The target is a bacterial toxin, or possibly one domain of it: MAKVIFRQEAINDLNDIWTYTYEKWSEKQADTYYATIKITCSGIGENPTIGKEYHGINRKLLGLTSGKHIIFYQQISNERIEIVRILHERMDLENQITY

The starting binder is a nanobody of 121 residues: EVQLVESGGGLVQAGGSLRLSCAASGFTFTDYFMDWYRQAPGKQRVVVASIPIGGKLHYSNSVKGRFTISRDNAKNTVYLQMNSLKPEDTAVYYCAAKEFPVTTGGVLRYWGQGTQVTVSS

Predicted structure:
């Protein structure tokens, strides 16, 4: 089981998702969606190979869908997974991810 | 034991300023998103301002340009500087800490007791 750590940009993405959901719908929906994404991130630690490969962006980059967002991550060691970004599925992914 | 203690509330005339403080203890302060909420009489509690662990600040539209959230990690304290106060800013203001480390089943929040802000015309 790998430890899941969050890059600062991914932390910001998750907060932005919460805030948008809060303003658009409700605190309950924002909390629910936020928690769902966090649970999905935890699951990546249990099975790091579960995501889809995004080799066109980065050879190590994997992505896993949660709701309308894709959780981008990479394995940085045998025991560590880094969540790189959490981006809406309709975004221009190549322009949003930095290495 | 987790504690959030607000201070700095009070009665102020419209156009005036107040600075709220929230002293935190019992958790690793730098691992938490800090929010200010307010609850006006008869209304739901709402987010006023948020300061995440090192990222983009958020303000509700009603306070943008007038309120500034900040945090001092050395003092485990979050602040809300409130300028150009209006009667509609009258509310109980709550400090909240939103846990970021991954947890199952929900979003864990800690709340302060609240501090009353009353803006008279």
């Amino acid at each position: 089981m790998a430890k899941v750590i969050f890059r600062q940009e991914a932390i910001n993405d998750l907060n932005d998702i919460w805030t948008y959901t809060y303003e658009k719908w409700s605190e309950k929906q924002a909390d629910t969606y936020y928690a769902t994404i966090k649970i999905t991130c935890s699951g990546i630690g249990e099975n790091p190979t579960i995501g889809k490969e995004y080799h066109g962006i980065n050879r190590k980059l994997l992505g896993l869908t949660s709701g309308k967002h894709i959780i981008f991550y990479q394995q940085i060691s045998n025991e560590r997974i880094e969540i790189v970004r959490i981006l809406h599925e309709r975004m221009d992914l190549e322009n949003q991810i930095t290495y | 034991e987790v504690q959030l203690v607000e201070s700095g509330g009070g009665l102020v005339q419209a156009g005036g300023s107040l600075r709220l403080s929230c002293a935190a203890s019992g958790f690793t302060f730098t691992d938490y998103f800090m929010d200010w909420y307010r609850q006006a009489p008869g209304k739901q509690r709402v987010v006023v301002a948020s300061i995440p662990i090192g990222g983009k600040l958020h303000y509700s539209n009603s306070v943008k340009g007038r309120f500034t959230i900040s945090r001092d990690n050395a003092k485990n304290t979050v602040y809300l500087q409130m300028n150009s106060l209006k009667p509609e800013d009258t509310a109980v203001y709550y400090c909240a800490a939103k846990e970021f480390p991954v947890t199952t089943g929900g979003v864990l929040r800690y709340w302060g007791q609240g501090t009353q802000v009353t803006v008279s015309s």

The site is a largely helical surface of the toxin. Numbering is sequential along each chain and follows no antibody scheme. The binder's CDR1 places F33 against target I11 and N15, while P52, K56 and H58 of CDR2 meet target N15, D16 and T19. In the framework, V47 rests on target W18 and Y22, and Y37 hydrogen-bonds to target E27. CDR3 sets F100 against target F6, I11 and L14 and V107 against target D31 and Y34, while R109 forms salt bridges with target E27 and D31.

All structures and outcomes here come from computation rather than experiment. Each variant is made from the best binder so far, called the template, and compared with it.

## Variant 1: F29→V

F29→V, in CDR1, is predicted to boost binding and becomes the template. Neither side chain makes steady contact with the toxin, so the effect is probably indirect. The pose shifts: binder F33 leaves target I11 and N15 for W18, which binder V47 releases. Binder K98 gains a salt bridge to target D31, and binder F100 now lies against target D31, Y34 and A35.

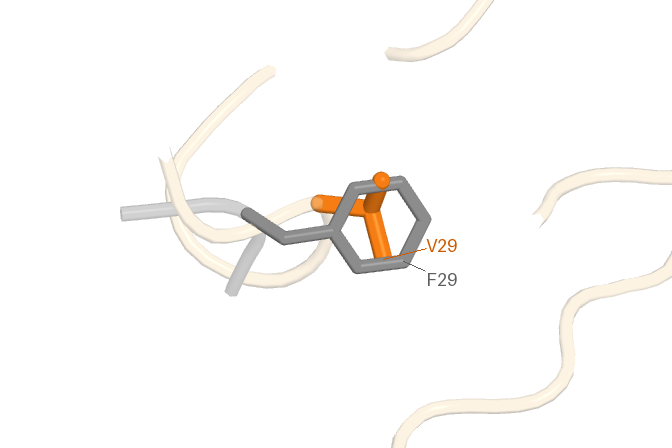
F29→V, with the old binder laid onto the new pose, the old side chain gray and the new one orange; target residues, blue in close-ups, are too distant to appear here. Throughout, dashed lines are the polar contacts of just the one model drawn; the discussion ignores those that don't recur across predictions.

## Variant 2: G55→Q

G55→Q is expected to hurt considerably. This CDR2 glycine only grazes target N15, and with glutamine the binder cannot be placed reliably. The loop may need glycine's small size or its unusual freedom of backbone angles.

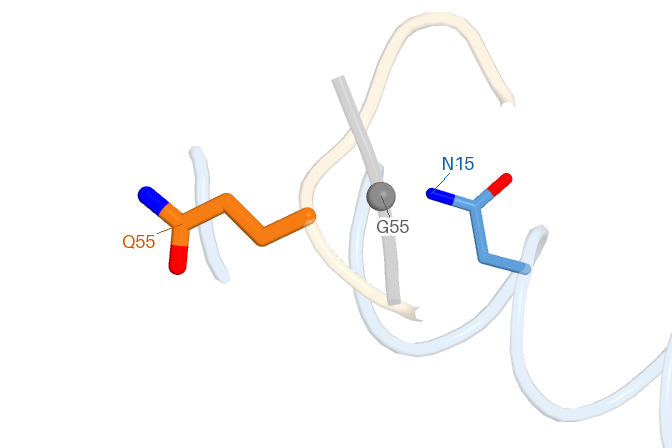
G55→Q beside target N15, with the variant laid onto the template's pose.

## Variant 3: F100→V/G105→T/G106→L

The CDR3 combination F100→V/G105→T/G106→L comes out behind in the prediction. Where the phenylalanine spans target D31, Y34 and A35, valine keeps only Y34. Binder T105 picks up target A35, but L106 finds no lasting partner. As the pose shifts, binder K98 loses its salt bridge to target D31, and V102 its contact with target K38. Losing the broad ring is a plausible cause, though the glycine replacements may contribute.

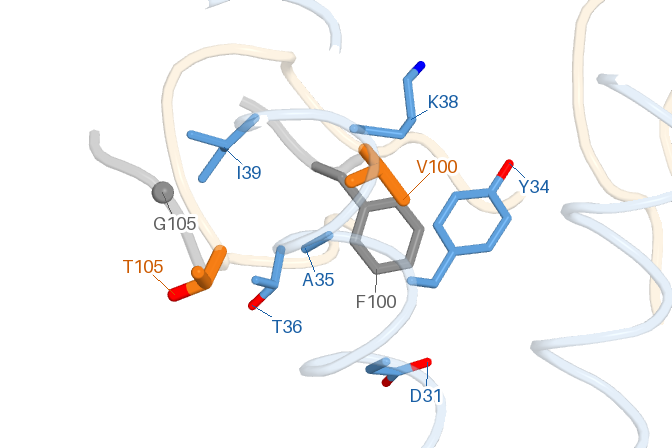
F100→V and G105→T among target D31, Y34, A35, K38 and I39.

## Variant 4: V102→W

V102→W, in CDR3, is predicted to diminish binding. Tryptophan keeps valine's contacts with target K38 and S42 and also reaches target F6, while binder F100 gains a backbone hydrogen bond to target K38. These added contacts do not explain the result, and they show that touching more of the target need not improve a design.

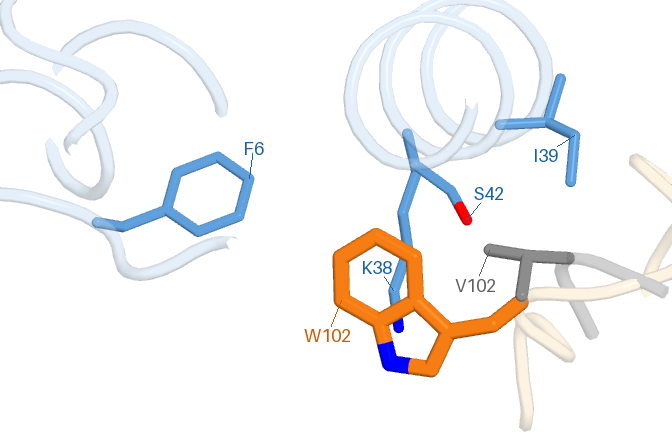
V102→W with target F6, K38, I39 and S42.

## Variant 5: G54→D/V107→I/R109→K

Together, G54→D/V107→I/R109→K are predicted to destabilize the complex greatly, and no dependable pose emerges. In the template, G54 skims target Q8, I11, N12 and N15, V107 rests on target D31, and R109 pairs with target E27 and D31. Aspartate may crowd CDR2, and lysine, although still positive, may not reproduce arginine's hydrogen-bonding geometry.

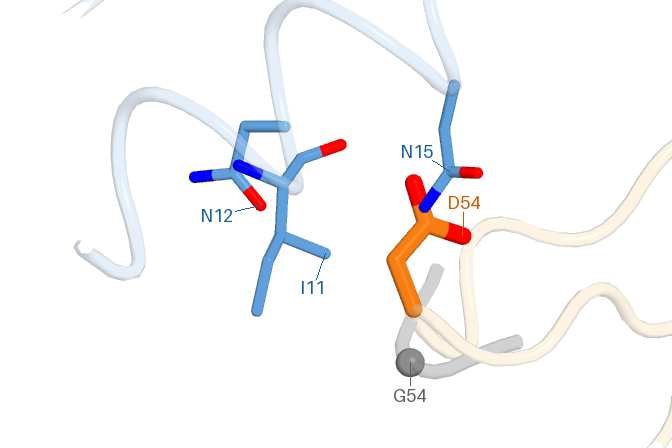
G54→D near target I11, N12 and N15, with the variant laid onto the template's pose.

## Variant 6: S50→G/I53→V/G55→R

In CDR2, S50→G/I53→V/G55→R is expected to hurt. The template's S50 and G55 lightly touch target W18 and N15, respectively, and I53 has a backbone hydrogen bond with that same N15. The variant's placement is uncertain. Valine could in principle keep a backbone bond, so suspicion falls more on the loop's shape, with one glycine added and another removed.

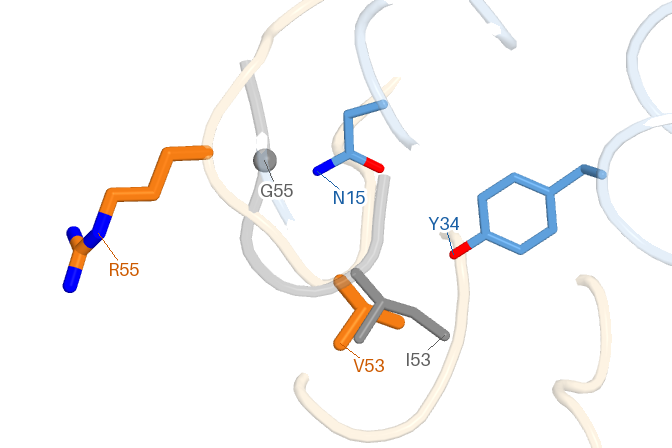
I53→V and G55→R with target N15 and Y34, shown on the template's pose.

## Variant 7: F100→H

With F100→H alone, the binder comes out far behind in the prediction. Phenylalanine's packing against target D31, Y34 and A35 gives way to an unresolved interface. Histidine is also aromatic, but smaller and more polar, which suggests that this patch needs a substantial nonpolar face and that a ring alone is insufficient.

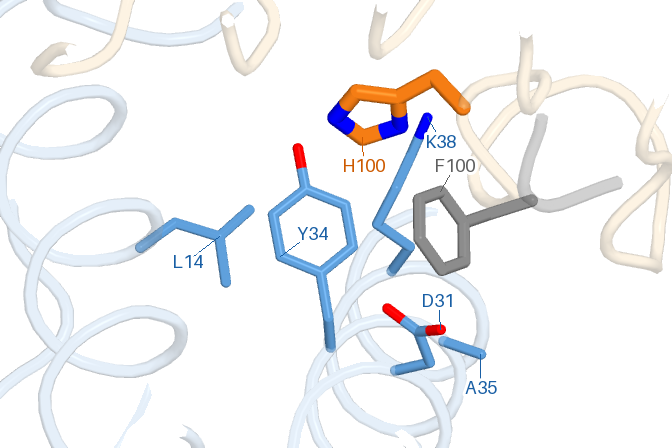
F100→H among target L14, D31, Y34, A35 and K38, shown on the template's pose.

## Variant 8: G54→D/K98→R/V107→G

G54→D/K98→R/V107→G is predicted to diminish binding sharply, leaving no trustworthy pose. The template's K98 forms salt bridges with target E27 and D31, and V107 packs against the latter. Arginine keeps the charge in a bulkier group, while glycine removes the packing side chain altogether. G54→D is shared with variant 5, but neither variant isolates it.

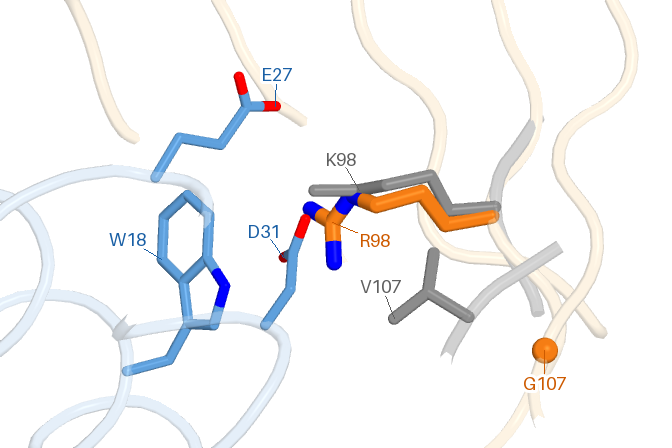
K98→R and V107→G with target W18, E27 and D31, shown on the template's pose.

## Variant 9: K98→V

The single CDR3 mutation K98→V is predicted to destabilize the complex. The new contacts are uncertain, but a short, neutral valine cannot replace lysine's salt bridges to target E27 and D31. Positive charge facing this acidic pair therefore appears useful.

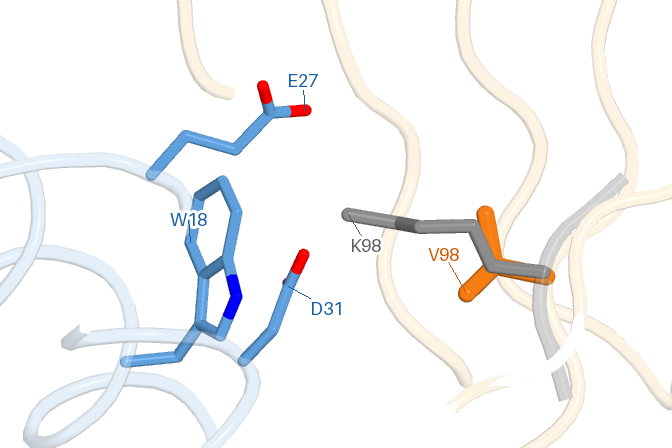
K98→V with target W18, E27 and D31.

## Variant 10: I53→M/K56→Y/T103→D

I53→M/K56→Y/T103→D falls behind the template in the prediction. Before mutation, I53 has its backbone bond to target N15, K56 only brushes target N15 and D16, and T103 has no steady partner. The variant settles into no clear pose, so the contacts cannot say whether the altered CDR2 side chains or the new CDR3 charge matter more.

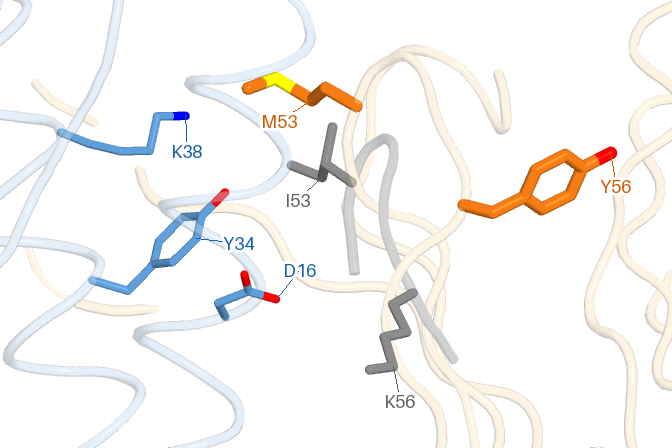
I53→M and K56→Y with target D16, Y34 and K38.

## Variant 11: G55→T/H58→L/V107→R

G55→T/H58→L/V107→R is expected to hurt a great deal, and the binder's position becomes unclear. The template's H58 lies across target W18, T19 and Y22, a partly aromatic surface that may suit a flat ring better than leucine. Arginine at 107 might seem a match for target D31, but any benefit is hidden in a variant that also gives up G55.

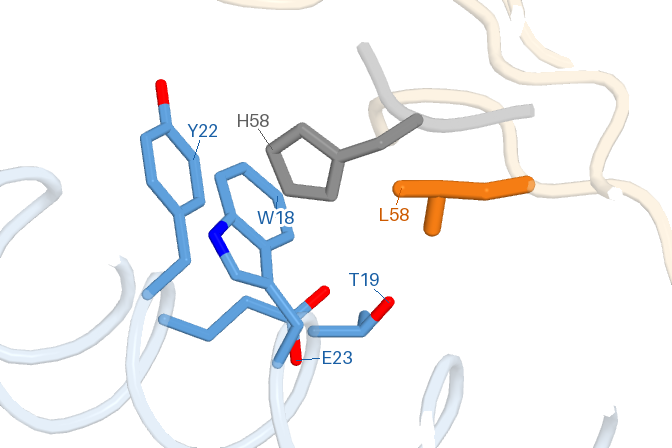
H58→L with target W18, T19, Y22 and E23.

## Variant 12: G54→L/H58→S/V107→H

The prediction puts G54→L/H58→S/V107→H far behind, with no convincing arrangement of the complex. Leucine adds bulk where glycine approaches target I11, N12 and N15, serine removes the ring lying on target W18 and Y22, and histidine replaces a compact side chain against target D31. Any of these could spoil the fit.

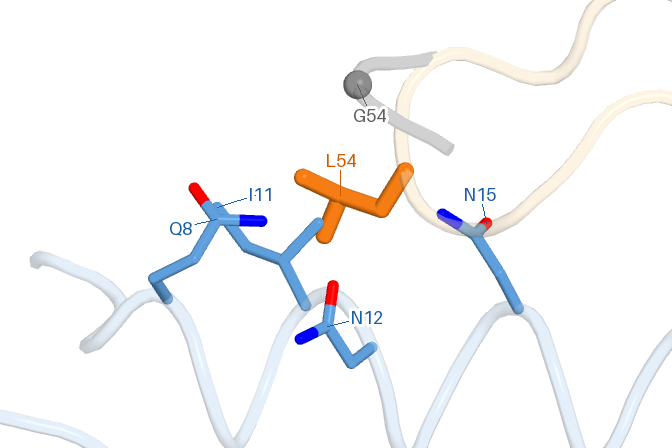
G54→L near target Q8, I11, N12 and N15, shown on the template's pose.

## Variant 13: F100→N

F100→N is predicted to destabilize the complex severely. No reliable pose remains, and the small, polar amide seems a poor substitute for a phenyl ring against target D31, Y34 and A35. Like histidine in variant 7, it points to a need for nonpolar bulk here.

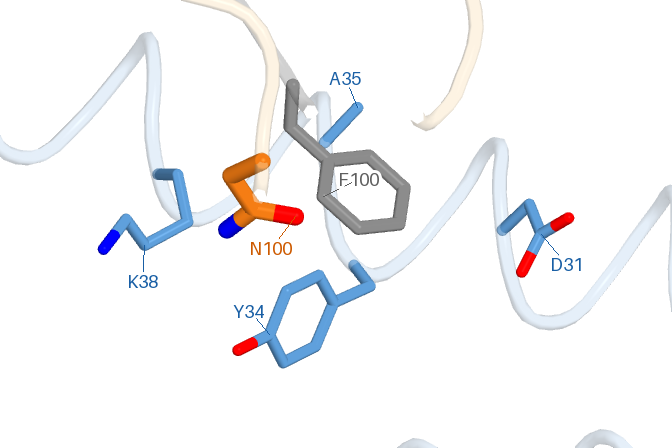
F100→N with target D31, Y34, A35 and K38.

## Variant 14: V29→F/P52→L/G106→S

V29→F/P52→L/G106→S is predicted to boost binding greatly, and all three mutations pass into the new template. Where proline packs against target N15 alone, L52 also reaches target W18, whose indole offers a good surface for an aliphatic side chain. Nearby, binder K56 gains packing against target N15, and H58 a hydrogen bond to target E23.

The restored F29 has no steady target contact, and S106, like glycine, just grazes target A35. The contacts thus suggest L52 as the main contributor, although it is not tested alone.

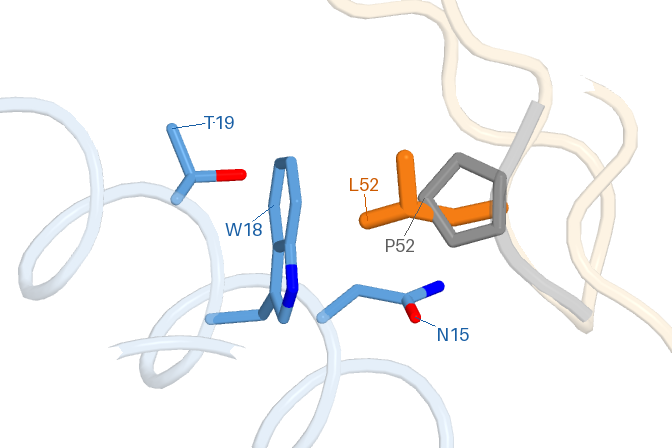
P52→L with target N15, W18 and T19.

## Variant 15: F33→Y/H58→L/F100→I

Against the new template, F33→Y/H58→L/F100→I comes out far behind in the prediction, and its pose is unresolved. Tyrosine adds a hydroxyl where F33 meets target W18 and Y34. Leucine cannot make histidine's hydrogen bond to target E23, and isoleucine removes the ring lying on target D31, Y34 and A35. Earlier single mutations make position 100 a likely part of the cause.

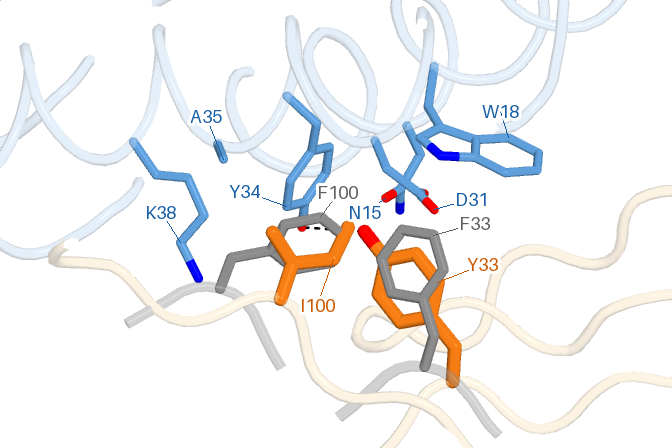
F100→I and F33→Y with target N15, W18, D31, Y34, A35 and K38.

## Variant 16: H58→Y/V102→T/S106→G

H58→Y/V102→T/S106→G is expected to hurt. Tyrosine still covers target W18, T19 and Y22 and touches E23, but the hydrogen bond to that glutamate is gone. Binder V47 also loses contact with target E27. T102 and G106 keep their predecessors' contacts, so the missing bond is a reasonable explanation, though subtler effects in CDR3 remain possible.

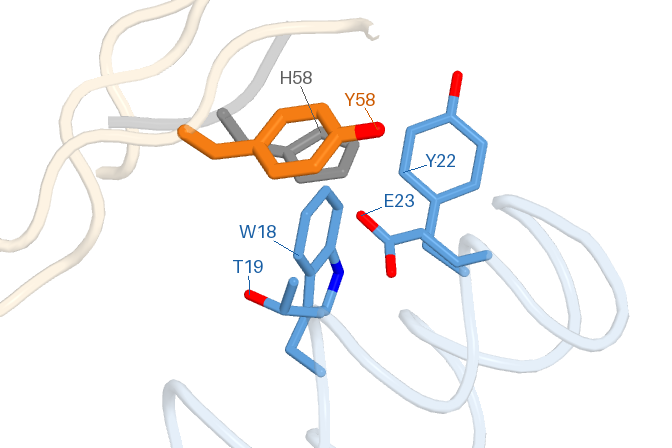
H58→Y with target W18, T19, Y22 and E23.

## Variant 17: L52→G/K56→Y/V102→I

L52→G/K56→Y/V102→I is predicted to diminish binding, and the binder adopts a different pose. Glycine gives up leucine's packing against target N15 and W18. Y56 trades lysine's salt bridge with target D16 for packing and hydrogen bonds around target N15 and D16, while I102 reaches target F6 and makes a backbone hydrogen bond with target K38. These gains apparently fail to offset the losses.

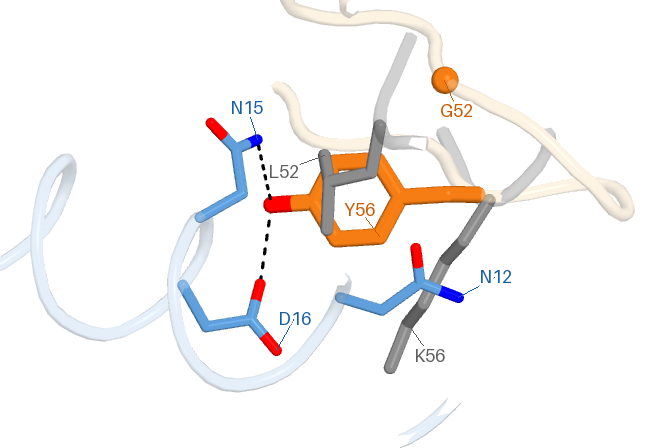
K56→Y and L52→G with target N12, N15 and D16, the old binder laid onto the new pose.

## Variant 18: L52→I/K56→R/F100→I

L52→I/K56→R/F100→I is predicted to destabilize the complex markedly, leaving no well-defined pose. Each mutation preserves hydrophobicity or charge but changes shape: at position 52 against target N15 and W18, at 56 against target D16, and at 100 against target D31, Y34 and A35. Loss of the phenyl ring is again the leading suspect, though the CDR2 mutations may share the cost.

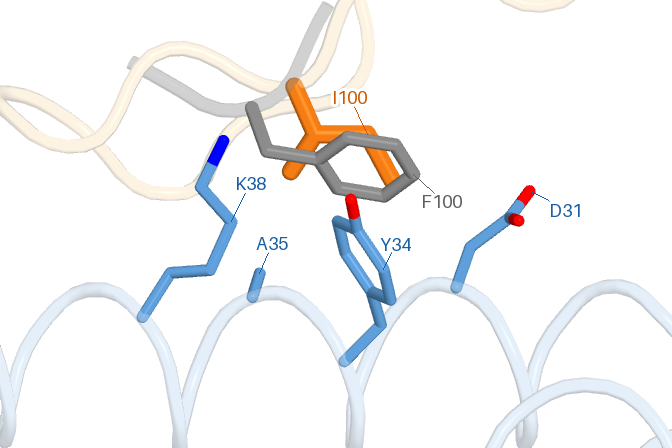
F100→I with target D31, Y34, A35 and K38.

## The resulting design

The best design overall is variant 14: EVQLVESGGGLVQAGGSLRLSCAASGFTFTDYFMDWYRQAPGKQRVVVASILIGGKLHYSNSVKGRFTISRDNAKNTVYLQMNSLKPEDTAVYYCAAKEFPVTTGSVLRYWGQGTQVTVSS

Because position 29 has returned to phenylalanine, it differs from the start only by P52→L/G106→S. Together these put it far ahead of the starting binder in the prediction, with an interface modelled at moderate confidence.

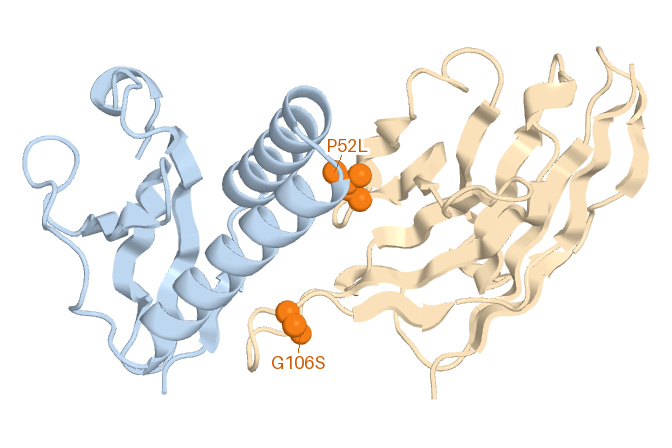
The whole final complex, with the target pale blue, the binder pale orange and the side chains that differ from the start as orange spheres.

The predictions favor a binder that covers the toxin's W18 and Y34 with nonpolar side chains: F33 against both, L52 against target N15 and W18, and F100 across target D31, Y34 and A35. The evidence is strongest for F100, since every variant that replaces it falls behind.

Around this core, they favor complementary charges and hydrogen bonds. Binder K98 and R109 pair with target E27 and D31, supported by Y37 and V107. Binder K56 pairs with target D16, and H58 combines packing against target W18, T19 and Y22 with a hydrogen bond to target E23. Binder D35 remains close to the like-charged target E27, a possible liability that no variant tests.

On the evidence of single mutations, the changes to avoid are polar replacements for F100, loss of the lysine at 98, tryptophan at 102 and glutamine at 55. Combined mutations suggest, less firmly, keeping G54, H58 and V107. Overall, the predictions favor a CDR2 that retains its glycines, well-fitted nonpolar packing at the center, and positive side chains facing the toxin's acidic residues.